The target is small ribosomal subunit protein uS9.

Target sequence: MERIHATGRRKKSIARLFISKGKSEININSKSFEEYFPTAVSQFKLLQPLNLTNNLDQYSININVVGGGVNGQVEAIRLALAKALCVLNEENRKILKPDGLLTRDSRNVERKKYGRKKARKKFQFSKR

Starting nanobody binder, numbered sequentially rather than by an antibody scheme: EVQLVESGGGLVQAGGSLRLSCVASGITIEDRRFAWYRQPPGNERDWVATISDSNNIYADSVKGRFTVSRDNAKNTLYLQMNSLEPEDTATYYCWDYRNMIWGQGTLVTVSS

Predicted starting complex, target first:
């Protein structure tokens, strides 16, 4: 697989994303995604499609995003990423669609994402 | 299975230093992306630093004071924290991007 291109739009934000196999990096407008969105809330929201499909740390992802504010840009990128993951492996659609990550309106998914069920469910079994 | 165990936290005076460790088991840390986050009391977790194969990056609030590193032979990640301030008080976590897991955290308290 060489390079997959996808786009996502949310409000005034437009994200164009390129994904390929390679070093595990996510860059937004020529900066690391952590530098571009330095809050954990925005970072984990953006990574949600990769988390749900167990594709974190496997791809080189380059993103150009324009317009809107932080929330709109994060959501546009998240949509573009979800679309790209479906192109990479159509089975990802079965995982992403029920959680609403393939629609422009993802308000219900975000309420569940920031609830305590998933973030506090796992406990590390060993300290040493 | 994959486990991350943070350690090295404690009470330190402002201006002091601490080195936190994150020992990984069930995975090799070499060439992989890991991050440190911190959770101040009563607040959400904030990103602190990321170590990757190509570069290390830091939140603005810790740039120049904190350094991430790894020792592949010991399968251990480090966060060297210098010039500590009371605002650095938090529980510190390491995060494995690939397996989507946290460690249990290690508490750092910086007193004036």
């Amino acid at each position: 697989m060489e390079r997959i291109h996808a786009t996502g739009r949310r409000k005034k934000s437009i994200a164009r994303l390129f994904i390929s196999k390679g070093k595990s990096e996510i860059n937004i407008n020529s900066k690391s995604f952590e530098e571009y969105f330095p809050t954990a809330v925005s970072q984990f929201k953006l990574l949600q499609p990769l988390n749900l499909t167990n594709n974190l740390d496997q791809y080189s992802i380059n993103i150009n995003v324009v317009g809107g504010g932080v929330n709109g840009q994060v959501e546009a990128i998240r949509l573009a990423l979800a679309k790209a993951l479906c192109v990479l492996n159509e089975e990802n659609r079965k995982i992403l669609k029920p959680d609403g990550l393939l629609t422009r309106d993802s308000r219900n998914v975000e309420r569940k994402k920031y609830g305590r069920k998933k973030a506090r469910k796992k406990f590390q079994f060993s300290k040493r | 299975e994959v486990q991350l165990v943070e350690s090295g936290g404690g009470l330190v005076q402002a201006g002091g230093s601490l080195r936190l460790s994150c020992v990984a088991s069930g995975i090799t840390i070499e060439d992989r992306r890991f991050a440190w986050y911190r959770q101040p009391p009563g607040n959400e977790r904030d990103w602190v630093a990321t170590i990757s194969d190509s570069n290390n990056i830091y939140a603005d609030s810790v740039k120049g004071r904190f350094t991430v590193s790894r020792d592949n032979a010991k399968n251990t990640l480090y966060l060297q924290m210098n010039s500590l301030e009371p605002e650095d008080t938090a529980t510190y976590y390491c995060w494995d991007y690939r397996n989507m897991i946290w460690g249990q955290g290690t508490l750092v308290t910086v007193s004036s």

All structures and outcomes here come from computation, not from experiment.

## Step 1: p.Ile101Tyr

Binder Ile101, in CDR3, has no consistent contact with the target. What does a larger, aromatic tyrosine do here?

Predicted binding is about the same, so the starting design remains the running best. The pose shifts, Tyr101 only grazes target Arg116, and binder Met100 loses contact with target Leu56. The ring seems to find little to grip.

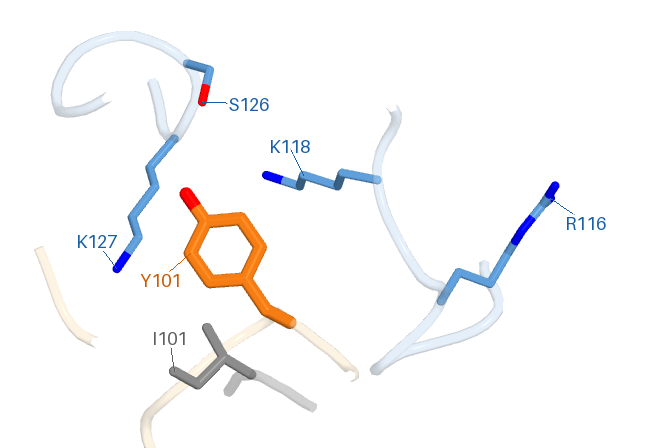
The p.Ile101Tyr site, with the old binder overlaid on the new pose, shows the old side chain in gray, the new in orange, and target Arg116, Lys118, Ser126 and Lys127 in blue. Only one of the repeated predictions is pictured each time, with dashes for its possible hydrogen bonds; the text follows the consensus of the predictions, so the two can differ.

## Step 2: p.Arg98Tyr

In CDR3, binder Arg98 lies against target Asp57 and forms a salt bridge with it. What happens when uncharged tyrosine takes its place?

There is little change in predicted binding, and Arg98 stays. Tyr98 still rests on Asp57 in a shifted pose, which suggests that the salt bridge is dispensable.

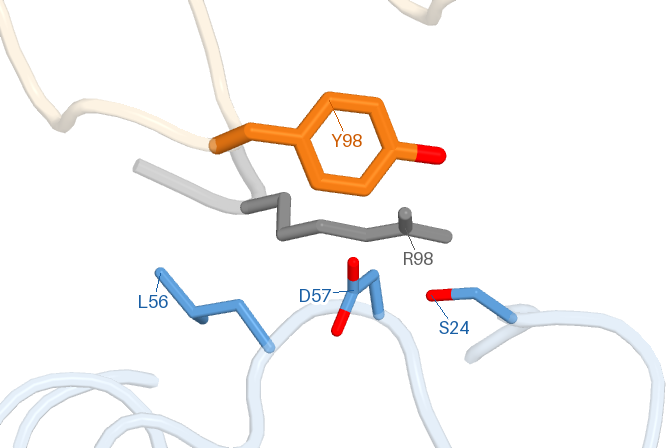
The p.Arg98Tyr replacement appears beside target Ser24, Leu56 and Asp57.

## Step 3: p.Met100Gln

Binder Met100, also in CDR3, sits against target Asn51 and Leu56. How does glutamine, similar in length but polar, compare?

Predicted binding is stronger, and Gln100 joins the running best. It touches the same target residues, while the pose shifts and binder Tyr97 leaves target Leu47. An amide may suit the polar neighborhood of Asn51, but the contacts do not clearly explain the gain.

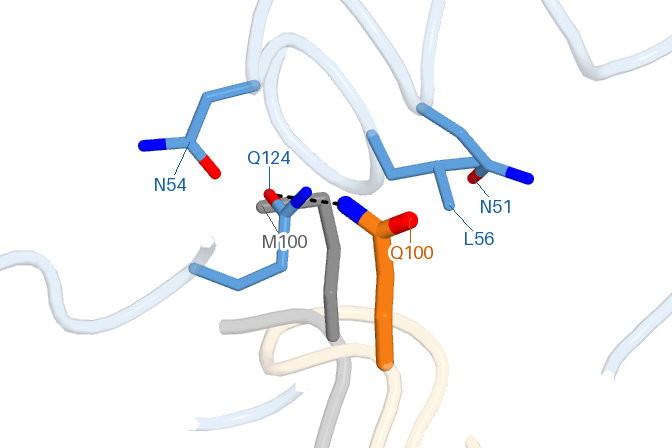
Target Asn51, Asn54, Leu56 and Gln124 are drawn around p.Met100Gln.

## Step 4: p.Tyr97Ser

The binder's CDR3 residue Tyr97 leans on target Phe33 and hydrogen-bonds to target Glu34. What follows from serine, a hydroxyl without the ring?

The variant is predicted to bind more weakly, so Tyr97 is retained. Ser97 hydrogen-bonds to target Asp57 instead, and the pose shifts, costing binder Thr50 its packing against target Glu34 and binder Ile57 its contact with target Glu35. Serine is probably too short to reach tyrosine's partners.

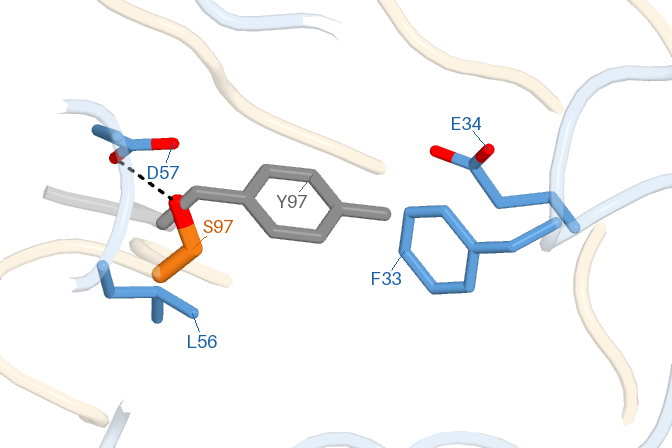
The p.Tyr97Ser replacement is shown with target Phe33, Glu34, Leu56 and Asp57.

## Step 5: p.Trp95Phe

At the base of CDR3, binder Trp95 rests against target Phe44. Does switching to phenylalanine's smaller ring matter?

Predicted binding holds level, and the running best keeps Trp95. Phe95 also meets Phe44, so either aromatic side chain appears to serve. Elsewhere, binder Arg45 and Trp47 gain backbone hydrogen bonds to target Ala40 and Pro38, respectively, without evident benefit.

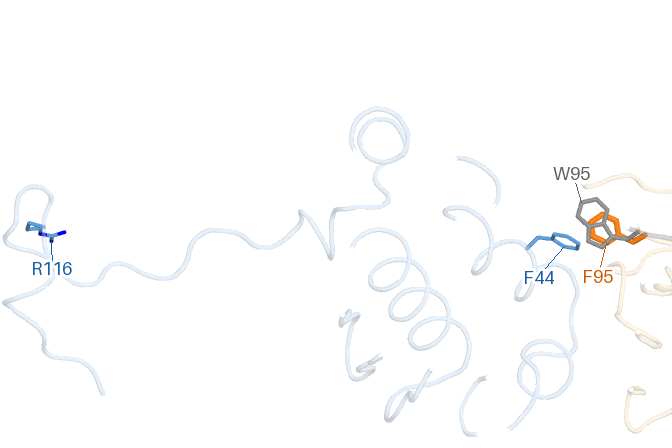
Target Phe44 and Arg116 accompany p.Trp95Phe.

## Step 6: p.Gln100Tyr

Binder Gln100 touches target Asn51 and Leu56. What is the effect of a bulkier tyrosine?

It leaves predicted binding essentially unchanged, and Gln100 stays. In a shifted pose, Tyr100 keeps both partners and also reaches target Leu47. There seems to be room for a ring, although the wider contact brings no net advantage.

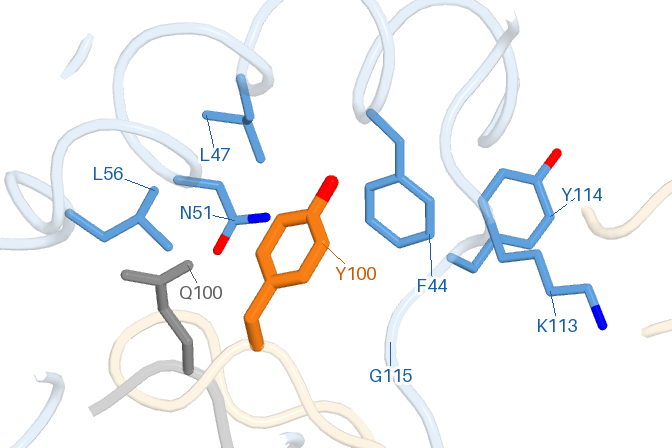
The p.Gln100Tyr site is shown with nearby target residues, including Phe44, Leu47, Asn51 and Leu56.

## Step 7: p.Arg98Lys

Binder Arg98 still lies against target Asp57 and pairs with its charge. How does lysine, the other long cationic side chain, fare?

Stronger binding is predicted, and Lys98 is carried forward alongside Gln100. Lysine preserves both the packing and the salt bridge. The pose shifts and the backbone hydrogen bonds seen in step 5 appear, while binder Tyr97 loses its hydrogen bond to target Glu34. Those backbone bonds brought no gain earlier, so the contacts leave the improvement unexplained.

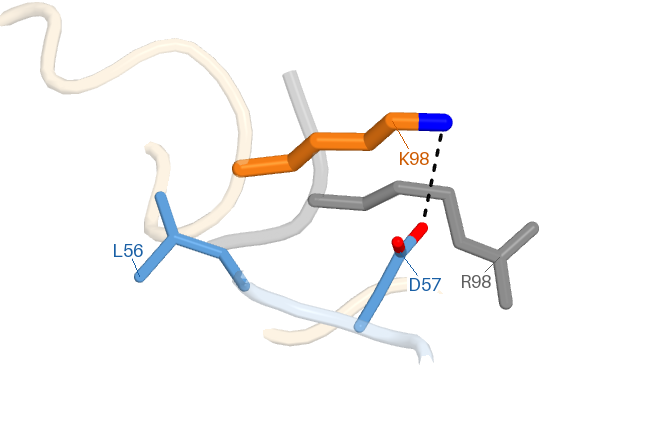
The p.Arg98Lys replacement sits beside target Leu56 and Asp57.

## Step 8: p.Arg33Tyr and p.Lys98Arg

Binder Arg33, in CDR1, forms a salt bridge with target Glu34, and binder Lys98 forms one with target Asp57. What if the first becomes tyrosine while the second returns to arginine?

Predicted binding is far weaker, and neither replacement is kept. The complex cannot be modelled reliably, so its contacts are unknown. Losing the positive charge beside Glu34 is a plausible cause, but this step also undoes the previous gain, and the effects cannot be separated.

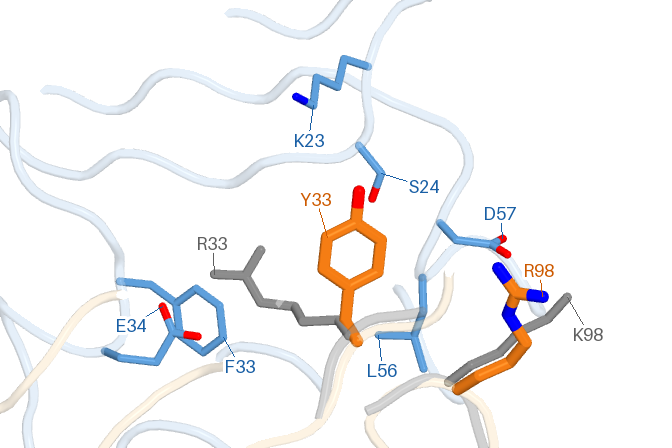
The variant with p.Arg33Tyr and p.Lys98Arg is overlaid on the earlier design's pose, near target Lys23, Ser24, Phe33, Glu34, Leu56 and Asp57.

## Step 9: p.Tyr97Arg

Binder Tyr97 now nestles against target Phe33, Leu47 and Leu56 and hydrogen-bonds to the Leu56 backbone. What does arginine do in its place?

The result is weaker predicted binding, so Tyr97 remains. Arg97 forms a salt bridge with target Asp57, and binder Arg33 also turns to Asp57, abandoning target Glu34. In this background, the new charge pairs probably cannot repay the lost hydrophobic packing and the lost Glu34 bridge.

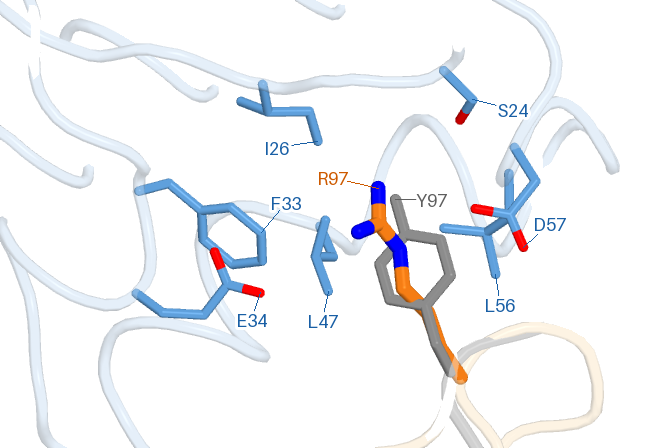
The view of p.Tyr97Arg includes target Phe33, Glu34, Leu47, Leu56 and Asp57.

## Step 10: p.Tyr97Ala

With binder Tyr97 still against target Phe33, Leu47 and Leu56, what comes of trimming it to alanine?

Binding is predicted to be much weaker, and the running best is unchanged. Ala97 merely brushes target Leu56, and binder Asp53 and Ser54 lose their polar links to target Lys23. A methyl group likely leaves most of this hydrophobic patch uncovered.

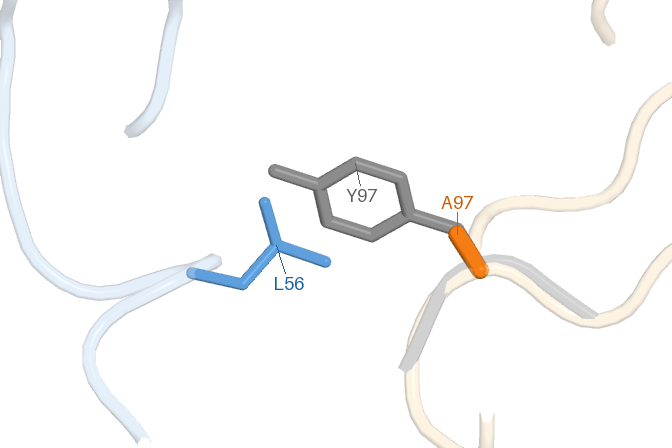
Target Leu56 is drawn near p.Tyr97Ala, with the old binder overlaid on the new pose.

## Step 11: p.Thr50Arg and p.Gln100Phe

Binder Thr50, in CDR2, touches and hydrogen-bonds to target Glu34, while binder Gln100 meets target Asn51 and Leu56. How do arginine at 50 and phenylalanine at 100 perform together?

The pair makes predicted binding stronger, and both join Lys98 in the running best. Arg50 forms a salt bridge with Glu34. Phe100 spans target Phe44, Leu47, Asn51 and Leu56, and binder Tyr37 regains contact with Phe44. Both charge pairing and nonpolar burial could contribute, but neither replacement is tested alone. Step 6 also cautions that a ring at 100 need not help by itself.

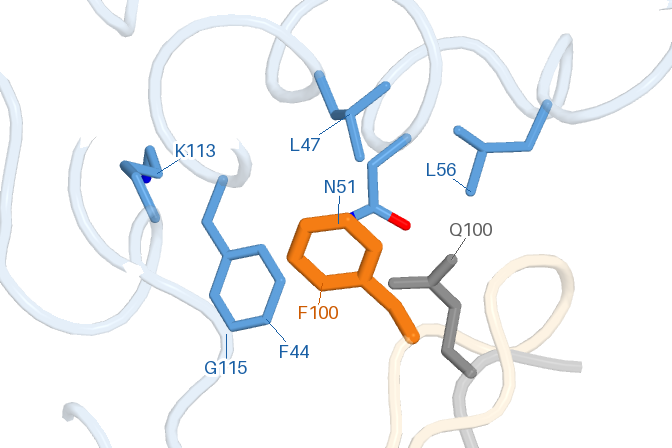
The p.Gln100Phe replacement is shown among target residues including Phe44, Leu47, Asn51 and Leu56.

## Step 12: p.Lys98Arg

Binder Lys98 now only skims target Leu56 and Asp57. What does restoring arginine do in this setting?

Predicted binding scarcely moves, and Lys98 stays. Arg98 settles against Asp57 and restores the salt bridge, again suggesting that this pairing adds little. Lysine's earlier advantage appears to depend on its surroundings.

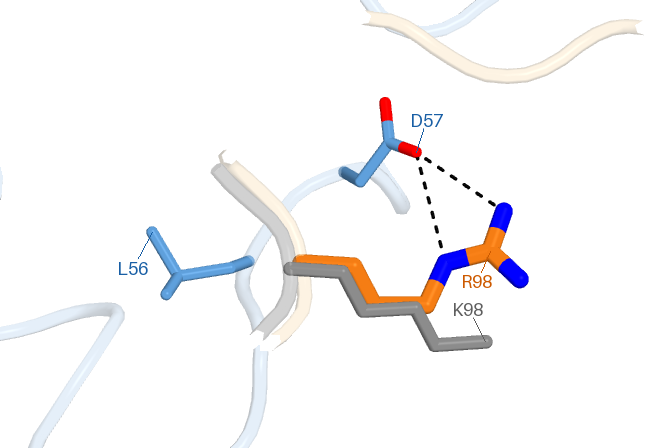
Target Leu56 and Asp57 are shown with p.Lys98Arg.

## Step 13: p.Tyr97Arg and p.Lys98Ser

Binder Tyr97 currently contacts target Phe33, Glu34 and Leu47, hydrogen-bonding to Glu34, while binder Lys98 grazes target Leu56 and Asp57. What happens with arginine at 97 and serine at 98?

The prediction is for similar binding, and neither replacement is adopted. Arg97 hydrogen-bonds to the backbones of target Ser24 and Leu56, and Ser98 to target Asp57. Binder Arg33 loses its bridge to Glu34, but binder Arg50 gains packing there and binder Trp95 reaches Leu47. These gains may balance the losses.

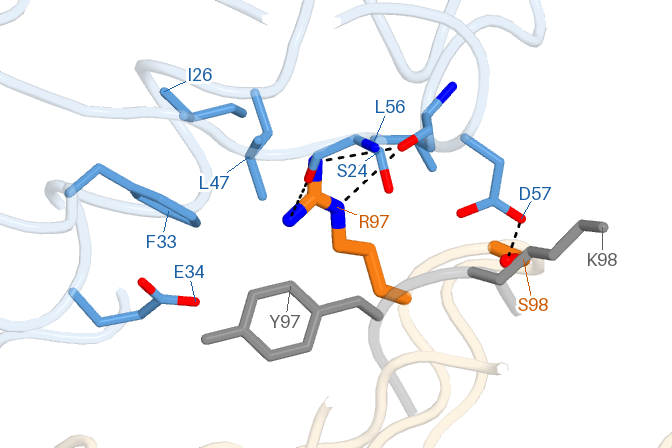
The p.Tyr97Arg and p.Lys98Ser replacements appear with target Ser24, Ile26, Phe33, Glu34, Leu47, Leu56 and Asp57.

## Step 14: p.Tyr97Arg

Suppose arginine replaces binder Tyr97, with its contacts to target Phe33, Glu34 and Leu47, while Lys98 is left alone. How does the replacement from step 9 behave now?

This time predicted binding is roughly unchanged, and Tyr97 is kept. Arg97 hydrogen-bonds to the backbones of target Ser24 and Leu56 and lies against target Ile26. Binder Arg33 again lets go of Glu34, but binder Arg50 now engages that residue and Phe100 supplies another ring nearby. That may explain why the replacement has become tolerable.

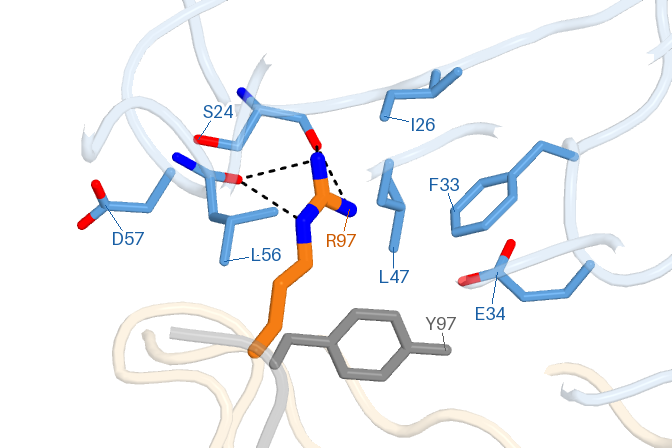
Target Ser24, Ile26, Phe33, Glu34, Leu47, Leu56 and Asp57 surround p.Tyr97Arg.

## Step 15: p.Arg33Thr

Binder Arg33 shares its salt-bridge partner, target Glu34, with binder Arg50. What does a short, neutral threonine at 33 do?

Predicted binding becomes weaker, so Arg33 is retained. Thr33 finds no lasting partner, the pose shifts, and binder Trp47 and Ile57 lose packing against target Pro38 and Glu34–Glu35, respectively. Steps 13 and 14 lose the same salt bridge without penalty, so arginine's reach or overall charge may help position the binder beyond that particular bond.

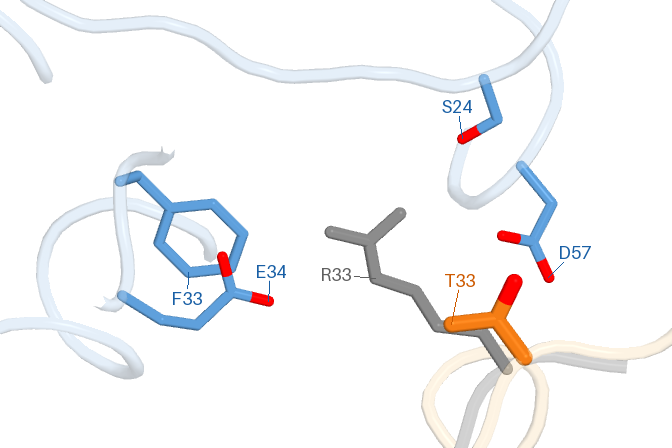
The p.Arg33Thr replacement is drawn with target Ser24, Phe33, Glu34 and Asp57.

## Step 16: p.Asp53Glu and p.Tyr97Leu

Binder Asp53, in CDR2, forms a salt bridge with target Lys23, and binder Tyr97 engages target Phe33, Glu34 and Leu47. What results from a longer acid at 53 and leucine at 97?

Predicted binding is comparable, and the running best stands. Glu53 makes no stable contact, Leu97 only brushes target Leu47, Leu56 and Asp57, and binder Arg50 gains packing against Glu34. The contacts do not fully explain this tolerance, though the Lys23 bridge and the tyrosine ring both seem dispensable here.

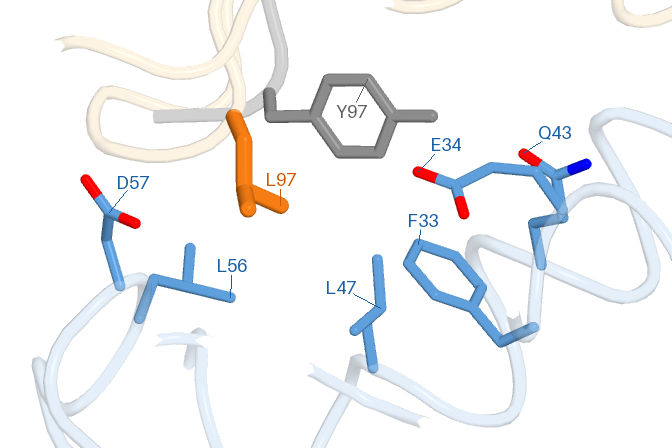
The p.Tyr97Leu replacement is shown with target Phe33, Glu34, Gln43, Leu47, Leu56 and Asp57.

## The overall best design

The best design carries p.Thr50Arg, p.Arg98Lys and p.Met100Phe relative to the start, and its predicted binding is far stronger, with a confidently modelled interface.

Final sequence: EVQLVESGGGLVQAGGSLRLSCVASGITIEDRRFAWYRQPPGNERDWVARISDSNNIYADSVKGRFTVSRDNAKNTLYLQMNSLEPEDTATYYCWDYKNFIWGQGTLVTVSS

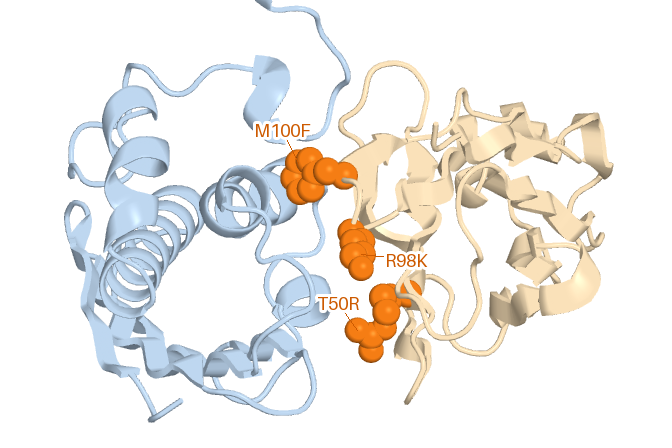
The whole final complex shows the target in pale blue and the binder in pale orange, with side chains that differ from the start as orange spheres.

The predictions favor long, positively charged side chains at binder positions 33 and 50, facing target Glu34. They also favor aromatic cover for the target helix bearing Phe44 and Leu47, supplied by binder Tyr37, Trp95, Tyr97, Phe100 and Trp102. Phenylalanine serves about equally at 95, and the evidence for Arg50 and Phe100 applies to them as a pair. Binder Arg45, Trp47 and Ile57 add contacts along the target stretch from Glu34 to Ala40, although they, like Tyr37 and Trp102, are never varied.

Salt bridges to target Asp57 and Lys23 appear less important. Lysine at binder position 98 is favored over arginine in one background and matches it in another.

The predictions argue against replacing binder Arg33 with a neutral residue, or shrinking binder Tyr97 to serine or, especially, alanine. Tyrosine is the most dependable choice at 97. Arginine is tolerated there once Arg50 and Phe100 are present, as is leucine when tested alongside Glu53.